Interviewer: A leucine on a loop marks this site, a greasy side chain on a surface dotted with acidic residues. It belongs to our target, a nuclease A inhibitor family protein from Pontibacter.

The target sequence is: MNRDQLQQELVQVSSGLLVPDTKAPLEFYYHEKPQDEEFSEQLVAKWAGKPGGKKVETMEVERFFNHIFYDNTYAEDETVSEEEGEHYKKLISKMNELLQDVKVYLINELGTEVYLLGRTEDGNYAGYKTIIVDINA

The starting design, a 63-residue minibinder, is: SLKPIADLSPASRRIVKALKALQADFLHLYREEKGKGNKGAAEQIEAIYLFLQFLVRRIKRAN

Modelled complex:
């Protein structure tokens, strides 16, 4: 599946899904595989334009979505709907269907920049970019 | 460690939610001003954002 086909599939499944705290969408992200070095989470910081040595944290995609929606789902007066809960599960399922080794890469700046990425058939990286206020709060 | 929102009093939950909403607004403003090259404005917004972050984390502290 080429980049344009991946984009179409991934944008379709993410349509209307917003991060609860920032209200940011999940933006399609794609990056070609490294040519001169092996992949590591540190390359994601480089792809994001960060200086060398910038710390990158990782977590499982299910854990990430449970974490950010858990902070909002038990507040009855400000609810994450059951539809939103099912929506991110469909998104995770689609990512695992289309991509390999899907993980979340976190770069703490003023907010937390978030890259949800998996490896494509061609060995490239695709998924989403978004932002949250603070992964540690 | 920080408490989940469910462990906070009703008043504290309202305060944290209001502070987090304000943090999100300042984060968006910060990224906008920084993207324009407005370093002075971005620095001022950053200071406010970090103070809000401190308040949220302090309210959510386990003791």
């Amino acid at each position: 599946m080429n980049r344009d086909q991946l984009q179409q599939e991934l944008v379709q499944v993410s349509s209307g899904l917003l991060v609860p705290d920032t209200k940011a969408p999940l933006e399609f992200y794609y990056h070609e595989k490294p040519q001169d070095e092996e992949f590591s989470e540190q390359l994601v910081a480089k792809w994001a334009g960060k200086p060398g040595g910038k710390k990158v944290e990782t977590m499982e995609v299910e854990r990430f979505f449970n974490h950010i929606f858990y902070d909002n789902t038990y507040a009855e007066d400000e609810t994450v709907s059951e539809e939103e809960g099912e929506h991110y599960k469909k998104l995770i399922s689609k990512m695992n269907e289309l991509l390999q080794d899907v993980k979340v890469y976190l770069i703490n700046e003023l907010g937390t920049e978030v890259y949800l990425l998996g490896r494509t058939e061609d060995g490239n990286y695709a998924g989403y970019k978004t932002i949250i206020v603070d992964i540690n709060a | 460690s920080l408490k989940p929102i469910a462990d906070l009093s009703p008043a504290s939950r309202r305060i944290v939610k209001a502070l987090k909403a304000l943090q999100a607004d300042f984060l968006h403003l910060y990224r906008e001003e920084k993207g324009k090259g407005n370093k002075g404005a971005a620095e001022q917004i950053e200071a406010i954002y970090l103070f809000l972050q401190f308040l949220v984390r302090r309210i959510k502290r386990a003791n």

How do the two meet?

Designer: That leucine is the target's Leu110, and the binder surrounds it with Leu27 and Tyr30 from helix 1 and Glu46, Tyr49 and Leu50 from helix 2. Elsewhere, the binder's lysines and arginines pair with acidic target residues. All structures and outcomes here are model predictions, so experiments might show something different.

Interviewer: The first step is Lys20Arg, in the binder's helix 1. What happens?

Designer: It is predicted to be neutral. Lysine forms a salt bridge with the target's Asp71 and a hydrogen bond to the backbone of its Ala137. Arginine keeps the hydrogen bond but trades the bridge for packing against Ala137, apparently an even exchange. Lysine stays.

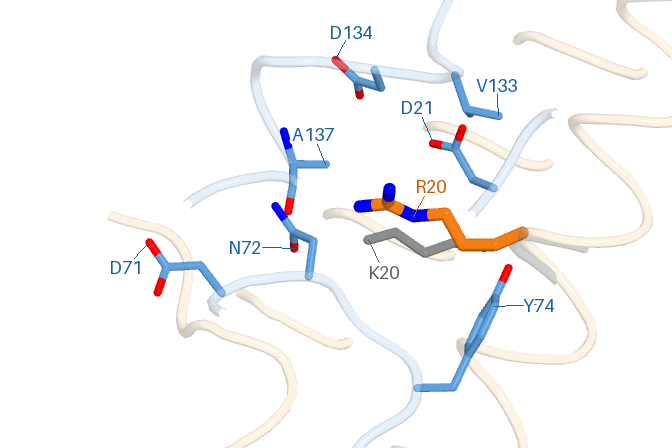
Lys20Arg, with the old side chain in gray, the new one in orange, and target residues including Asp71 and Ala137 in blue. Here and below, any dashes link polar atoms that lie close in one sampled model; the discussion ignores those that don't recur across predictions.

Interviewer: What about Asn63Gln, at the binder's C terminus?

Designer: The ranking hardly moves, and the substitution is dropped. Neither amide makes lasting contact with the target, so the extra length probably has nothing to act on.

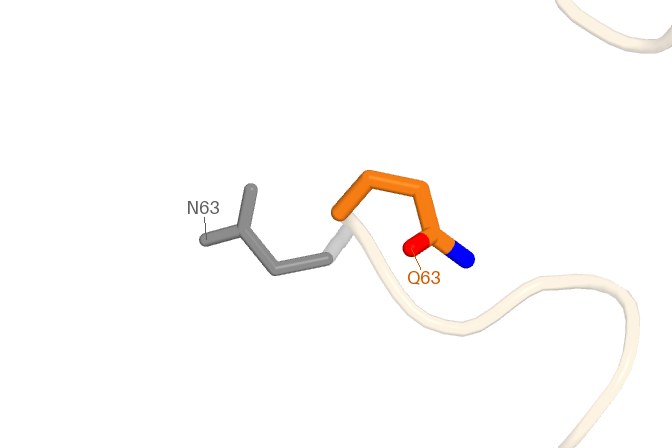
Asn63Gln, with no target residue near enough to draw.

Interviewer: And Leu27Phe, in helix 1?

Designer: That is predicted to diminish binding. Leucine nestles against the target's Leu110, Gly111 and Ile131, whereas the phenylalanine variant cannot be placed reliably. I infer that a broad, rigid ring fits this patch less well than a smaller, branched side chain. Leucine is kept.

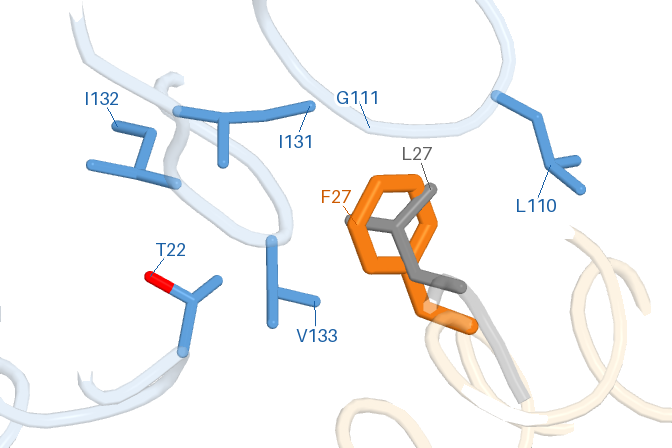
Leu27Phe beside the target's Leu110, Gly111 and Ile131.

Interviewer: How does Pro4Ala, in the opening loop, fare together with Tyr30Glu in helix 1?

Designer: The pair ranks level with the start and is set aside. Neither proline nor alanine holds a target contact. Glutamate lies against the target's Leu110 as tyrosine does, perhaps using the carbon stretch of its side chain in place of the ring.

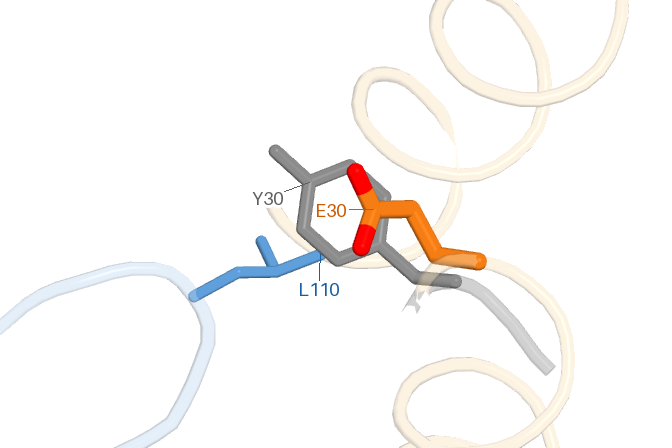
Tyr30Glu next to the target's Leu110.

Interviewer: What does Tyr30Trp do at the same position?

Designer: It is predicted to be neutral too, so tyrosine remains. The larger ring still rests on the target's Leu110. Since such different side chains serve about equally, position 30 probably lies at a roomy edge of the interface.

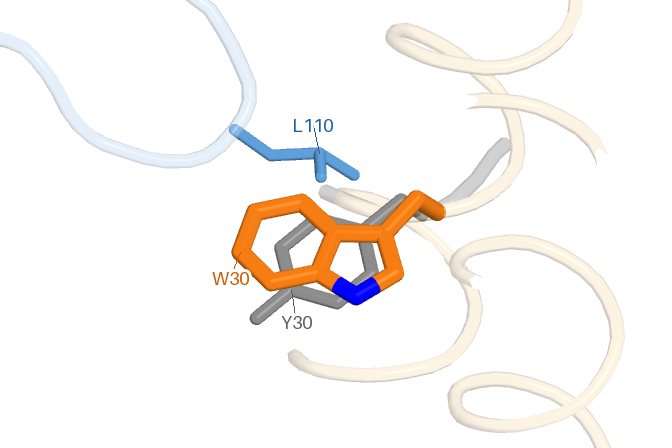
Tyr30Trp with the target's Leu110.

Interviewer: Next is Lys60Leu, near the end of helix 2.

Designer: It ranks about the same and is not kept. Lysine's hydrogen bond to the backbone of the target's Ala137 gives way to nonpolar packing on that residue. The binder's Lys20 also settles against Ala137 while its Leu2 loses touch, so the contacts seem merely to be redistributed.

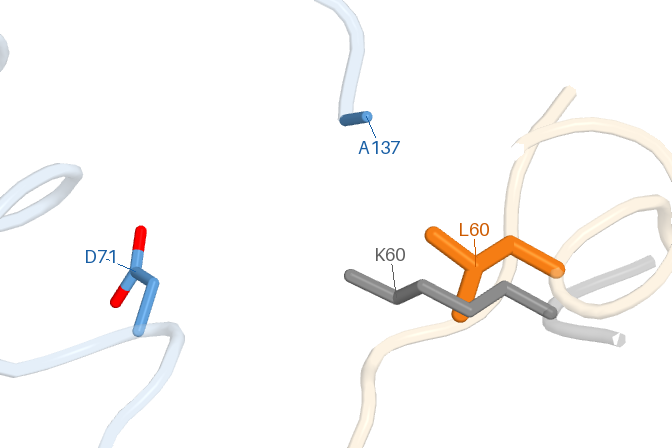
Lys60Leu near the target's Asp71 and Ala137.

Interviewer: What comes of Gln23Tyr in helix 1 with Val56Ile in helix 2?

Designer: Together they are predicted to be deleterious, and both are discarded. Gln23 lies against the target's Val133, and Val56 only grazes its Ala137. The variant has no dependable bound arrangement. A tyrosine ring might crowd Val133, but this step cannot separate the two substitutions.

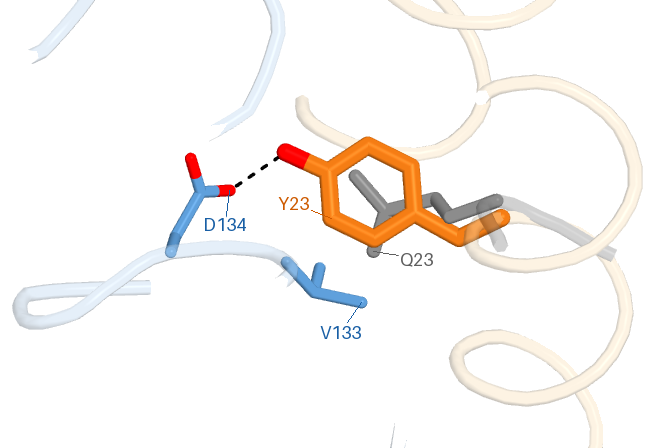
Gln23Tyr beside the target's Val133 and Asp134.

Interviewer: And Leu50Phe, in helix 2?

Designer: Predicted binding is essentially unchanged, so leucine stays. Either hydrophobic side chain covers the target's Leu110, although the variant loses the salt bridge from the binder's Arg31 to the target's Glu113. There appears to be more room for a ring here than at binder position 27.

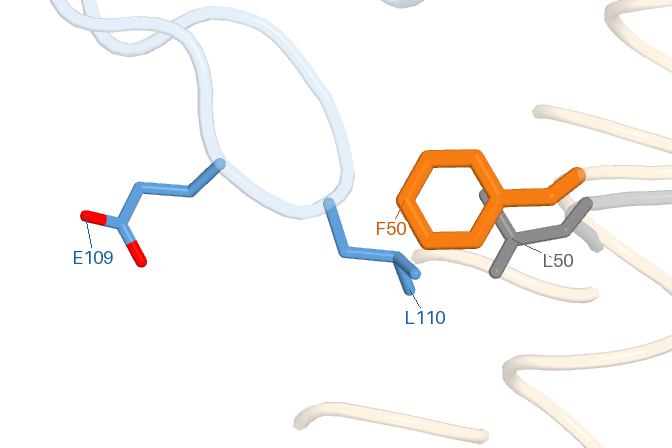
Leu50Phe with the target's Glu109 and Leu110.

Interviewer: Back in the opening loop, what does Pro4Trp bring?

Designer: The prediction is neutral. Unlike proline, tryptophan reaches the target's Ala137. The binder's Leu2 moves from there to target Asp71, its Lys60 shifts a backbone hydrogen bond to target Asn136, and its His28 gains packing on target Thr22. This reshuffling yields no clear advantage, and proline is retained.

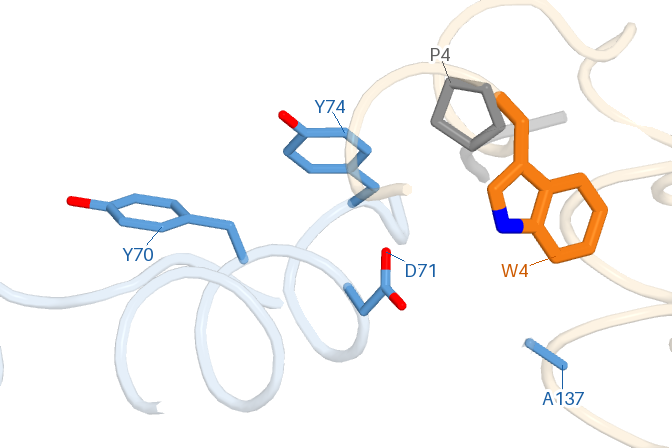
Pro4Trp among the target's Tyr70, Asp71, Tyr74 and Ala137.

Interviewer: Now Ile5Met and Ala6Leu in that loop come with Leu27Ser and Tyr49Leu in the helices.

Designer: This variant ranks far worse and is rejected, with no trustworthy placement on the target. Originally, Ile5 touches the target's Asp71 and Tyr74, and Ala6 also meets Tyr74. Tyr49 both covers target Leu110 and hydrogen-bonds to the backbone of target Val133. Leucine cannot supply that hydroxyl, and serine at position 27 removes hydrophobic bulk. Both are plausible causes, but neither is isolated.

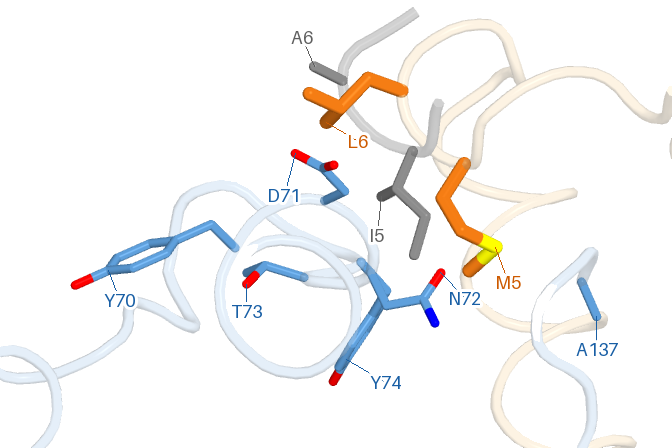
Ile5Met and Ala6Leu near the target's Tyr70, Asp71 and Tyr74.

Interviewer: How does Lys20His compare with the best design so far?

Designer: The two rank about equally, so lysine holds its place. Histidine gives up the links to the target's Asp71 and Ala137 and hydrogen-bonds to its Tyr74, which the binder's Lys17 now touches as well. The original salt bridge therefore looks replaceable.

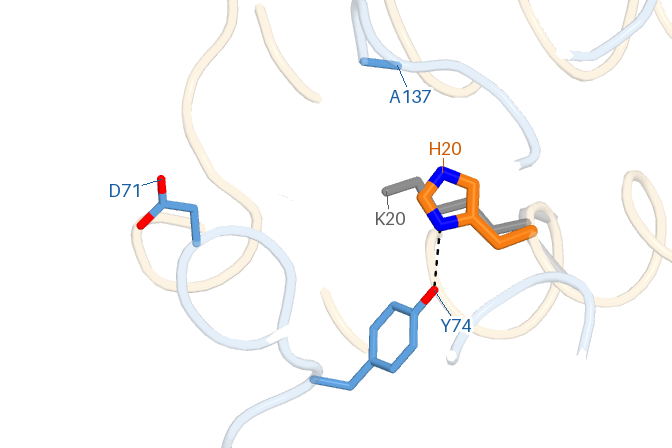
Lys20His with the target's Asp71, Tyr74 and Ala137.

Interviewer: What about Ile59Val, in helix 2?

Designer: It is predicted to be neutral and is not carried forward. Neither side chain steadily engages the target. The binder's Arg13 and Lys17 pick up packing on the target's Tyr74, a shift that the contacts at position 59 do not explain.

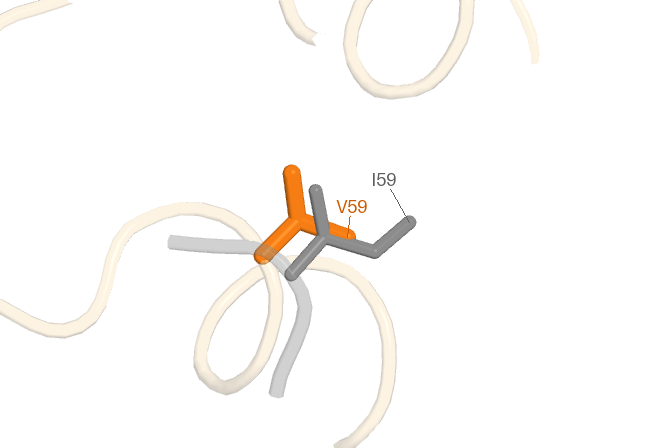
Ile59Val, with no target residue within drawing range.

Interviewer: Staying in helix 2, what follows from Glu46Trp with Tyr49Ile?

Designer: They are predicted to diminish binding sharply, and neither is kept. Both original residues flank the target's Leu110, and no convincing complex emerges once they are replaced. Isoleucine cannot make tyrosine's hydrogen bond to target Val133, and tryptophan may be too bulky. Either or both could be responsible.

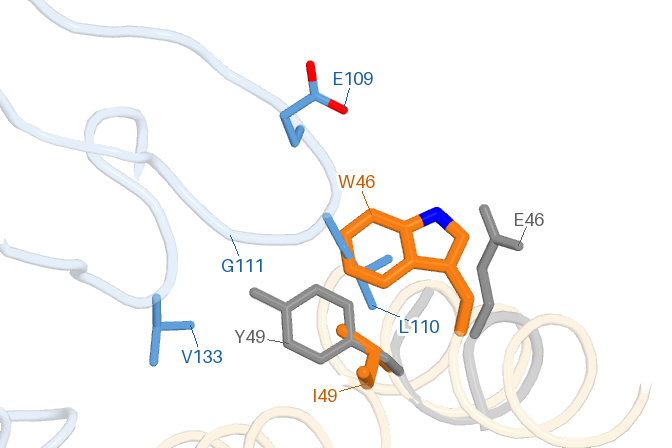
Glu46Trp and Tyr49Ile laid onto the earlier design's pose, beside the target's Leu110, Gly111 and Val133.

Interviewer: And the combination of Ile5Lys, Lys17Tyr, Leu27Tyr and Tyr49Met?

Designer: It is predicted to be strongly deleterious, and its position on the target is uncertain. It puts a charge at a packing position in the loop, removes the helix 1 lysine that pairs with target Glu78, enlarges residue 27 and strips the hydroxyl from residue 49. The ring at 27 recalls Leu27Phe, though no single cause can be assigned. The starting design is still the best design so far.

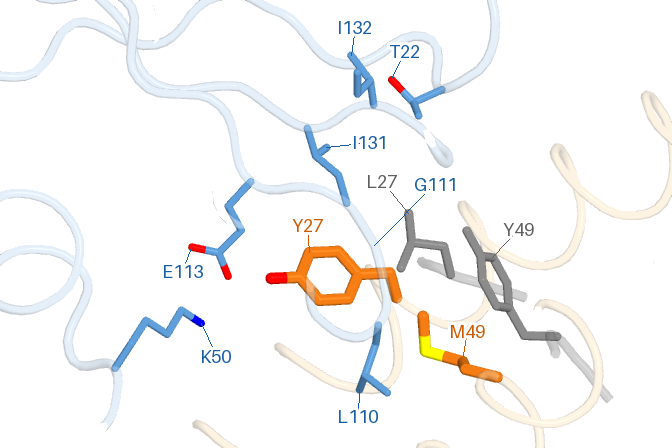
Leu27Tyr and Tyr49Met around the target's Leu110, Gly111 and Ile131.

Interviewer: Lys20Arg returns, now with Ala24Gly one helical turn away. What is the result?

Designer: The pair is predicted to be beneficial, and both are carried forward. Arginine leaves the target's Asp71 and Ala137 to lie against its Asp21 and form a salt bridge there. Where alanine presses on target Thr22, glycine only brushes Asp21, Thr22 and Val133. The binder's Arg13 also gains target Tyr74, while its Leu2 loses Ala137. Since Lys20Arg alone is neutral, removing the methyl group may let the helix settle where arginine can reach Asp21.

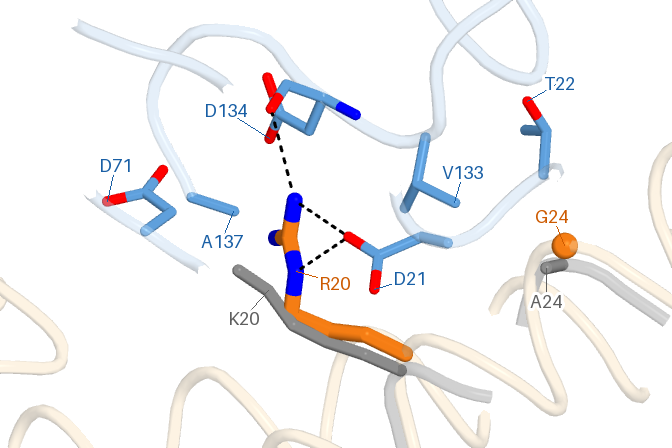
Lys20Arg and Ala24Gly facing the target's Asp21, Thr22 and Val133.

Interviewer: From that design, what do Ile5Leu and Arg20Lys do?

Designer: They leave the ranking about where it is and are not adopted. Lysine still touches the target's Asp21 but returns to bonding with its Asp71 and Ala137. Leu5 exchanges packing on target Tyr74 for Asn72, stays against Asp71 and adds a backbone hydrogen bond to it. The binder's Leu2 regains Ala137. This suggests that Gly24 matters more than the choice of basic residue, although Leu5 could be compensating.

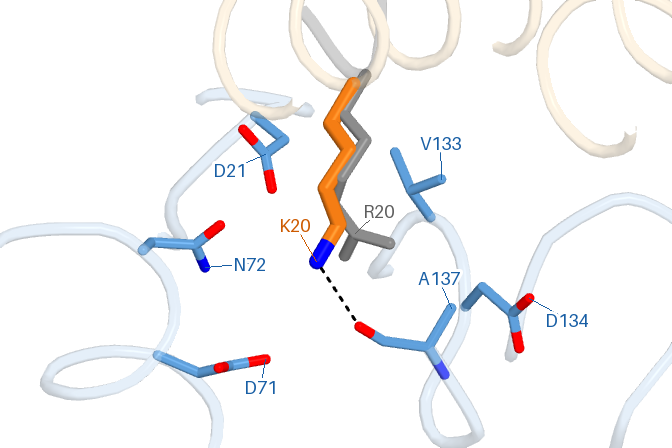
Arg20Lys among the target's Asp21, Asp71 and Ala137.

Interviewer: How about Lys60Arg, in helix 2?

Designer: It ranks better and becomes the best design so far. The local contacts do not explain why, since arginine loses the backbone hydrogen bond to the target's Ala137 and only skims its Asn136. The benefit may be indirect: the binder's Arg20 gains packing on target Val133 and takes over the salt bridge to target Asp134 from the binder's Arg57.

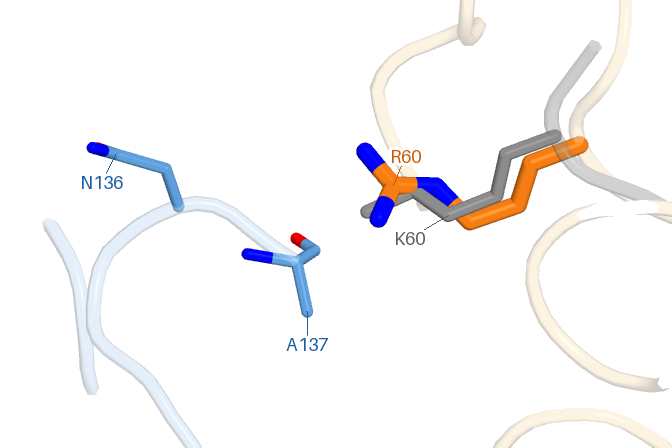
Lys60Arg beside the target's Asn136 and Ala137.

Interviewer: What happens with Gln23Met and His28Asn, both in helix 1?

Designer: The predicted effect is neutral, so neither is kept. Methionine preserves the packing on the target's Val133, and asparagine keeps the hydrogen bond to its Thr22 backbone without histidine's packing. The binder's Gln53 gains a hydrogen bond to target Asp134. Against that, its Arg20 loses the Asp134 bridge and packing on Asp21, and its Tyr49 loses the bond to Val133, so that bond may not be indispensable.

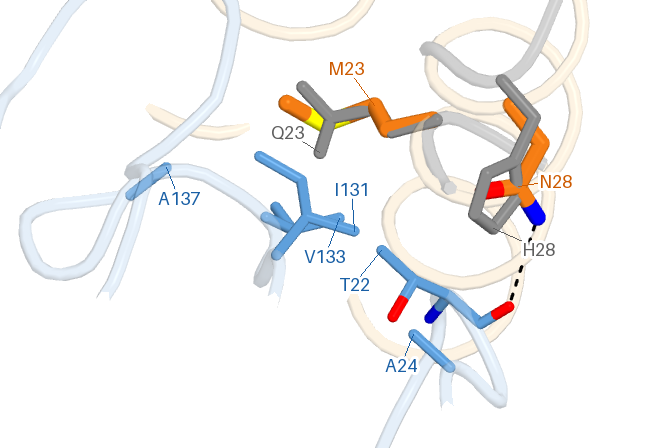
His28Asn and Gln23Met near the target's Thr22, Ile131 and Val133.

Interviewer: And Arg13His, Ala18Thr and Ala21Ser in helix 1, with Arg58Glu in helix 2?

Designer: The set is predicted to boost binding, and all of it is kept. Arg13 by now only grazes the target's Tyr74, whereas histidine rests against that ring and hydrogen-bonds to the backbone of target Asp71. Ala21 has a faint contact with target Asp21, while serine's hydroxyl allows a hydrogen bond to target Lys23. The binder's Lys17 also gains a salt bridge to Asp21. Positions 18 and 58 make no lasting contact before or after. The new polar links are a plausible explanation, but no substitution is isolated.

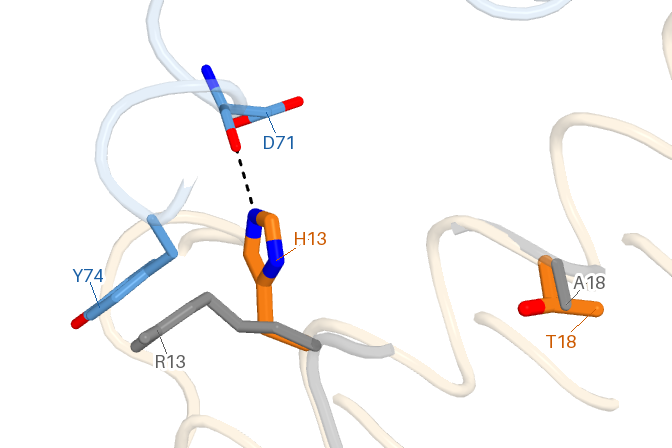
Arg13His and Ala18Thr with the target's Asp71 and Tyr74.

Interviewer: Which design is best overall?

Designer: That one, which ranks far better than the start and has a confidently predicted interface. It carries Arg13His, Ala18Thr, Lys20Arg, Ala21Ser, Ala24Gly, Arg58Glu and Lys60Arg.

Its sequence is: SLKPIADLSPASHRIVKTLRSLQGDFLHLYREEKGKGNKGAAEQIEAIYLFLQFLVREIRRAN

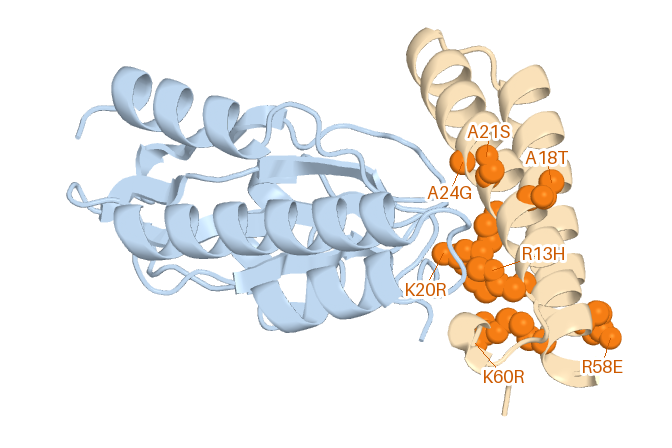
The whole final complex, with the target in pale blue, the binder in pale orange, and side chains that differ from the start as orange spheres.

Interviewer: So what does this target want from a binder?

Designer: The predictions favor a close hydrophobic fit around the target's Leu110, Ile131 and Val133, built on the binder's Leu27 and probably its Tyr49, with Gln23 and Glu46 alongside. Binder positions 30 and 50 are more forgiving and accept larger rings without gain.

Around that patch, they favor basic side chains facing acidic ones: the binder's Arg20 between target Asp21 and Asp134, its Lys17 by Asp21, and its Arg31 by Glu113. Glycine suits binder position 24, close to the target's Thr22 loop. In the best design, the binder's His13, Ser21, His28 and Arg60 add hydrogen bonds.

They argue against phenylalanine at binder position 27, and every variant that replaces Leu27 or Tyr49 ranks worse, though Tyr49 only ever changes alongside other residues. Bulky aromatics at 23 and 46 are suspect, with the same caveat. Conservative substitutions away from the target, such as those at 59 and 63, are predicted to offer little.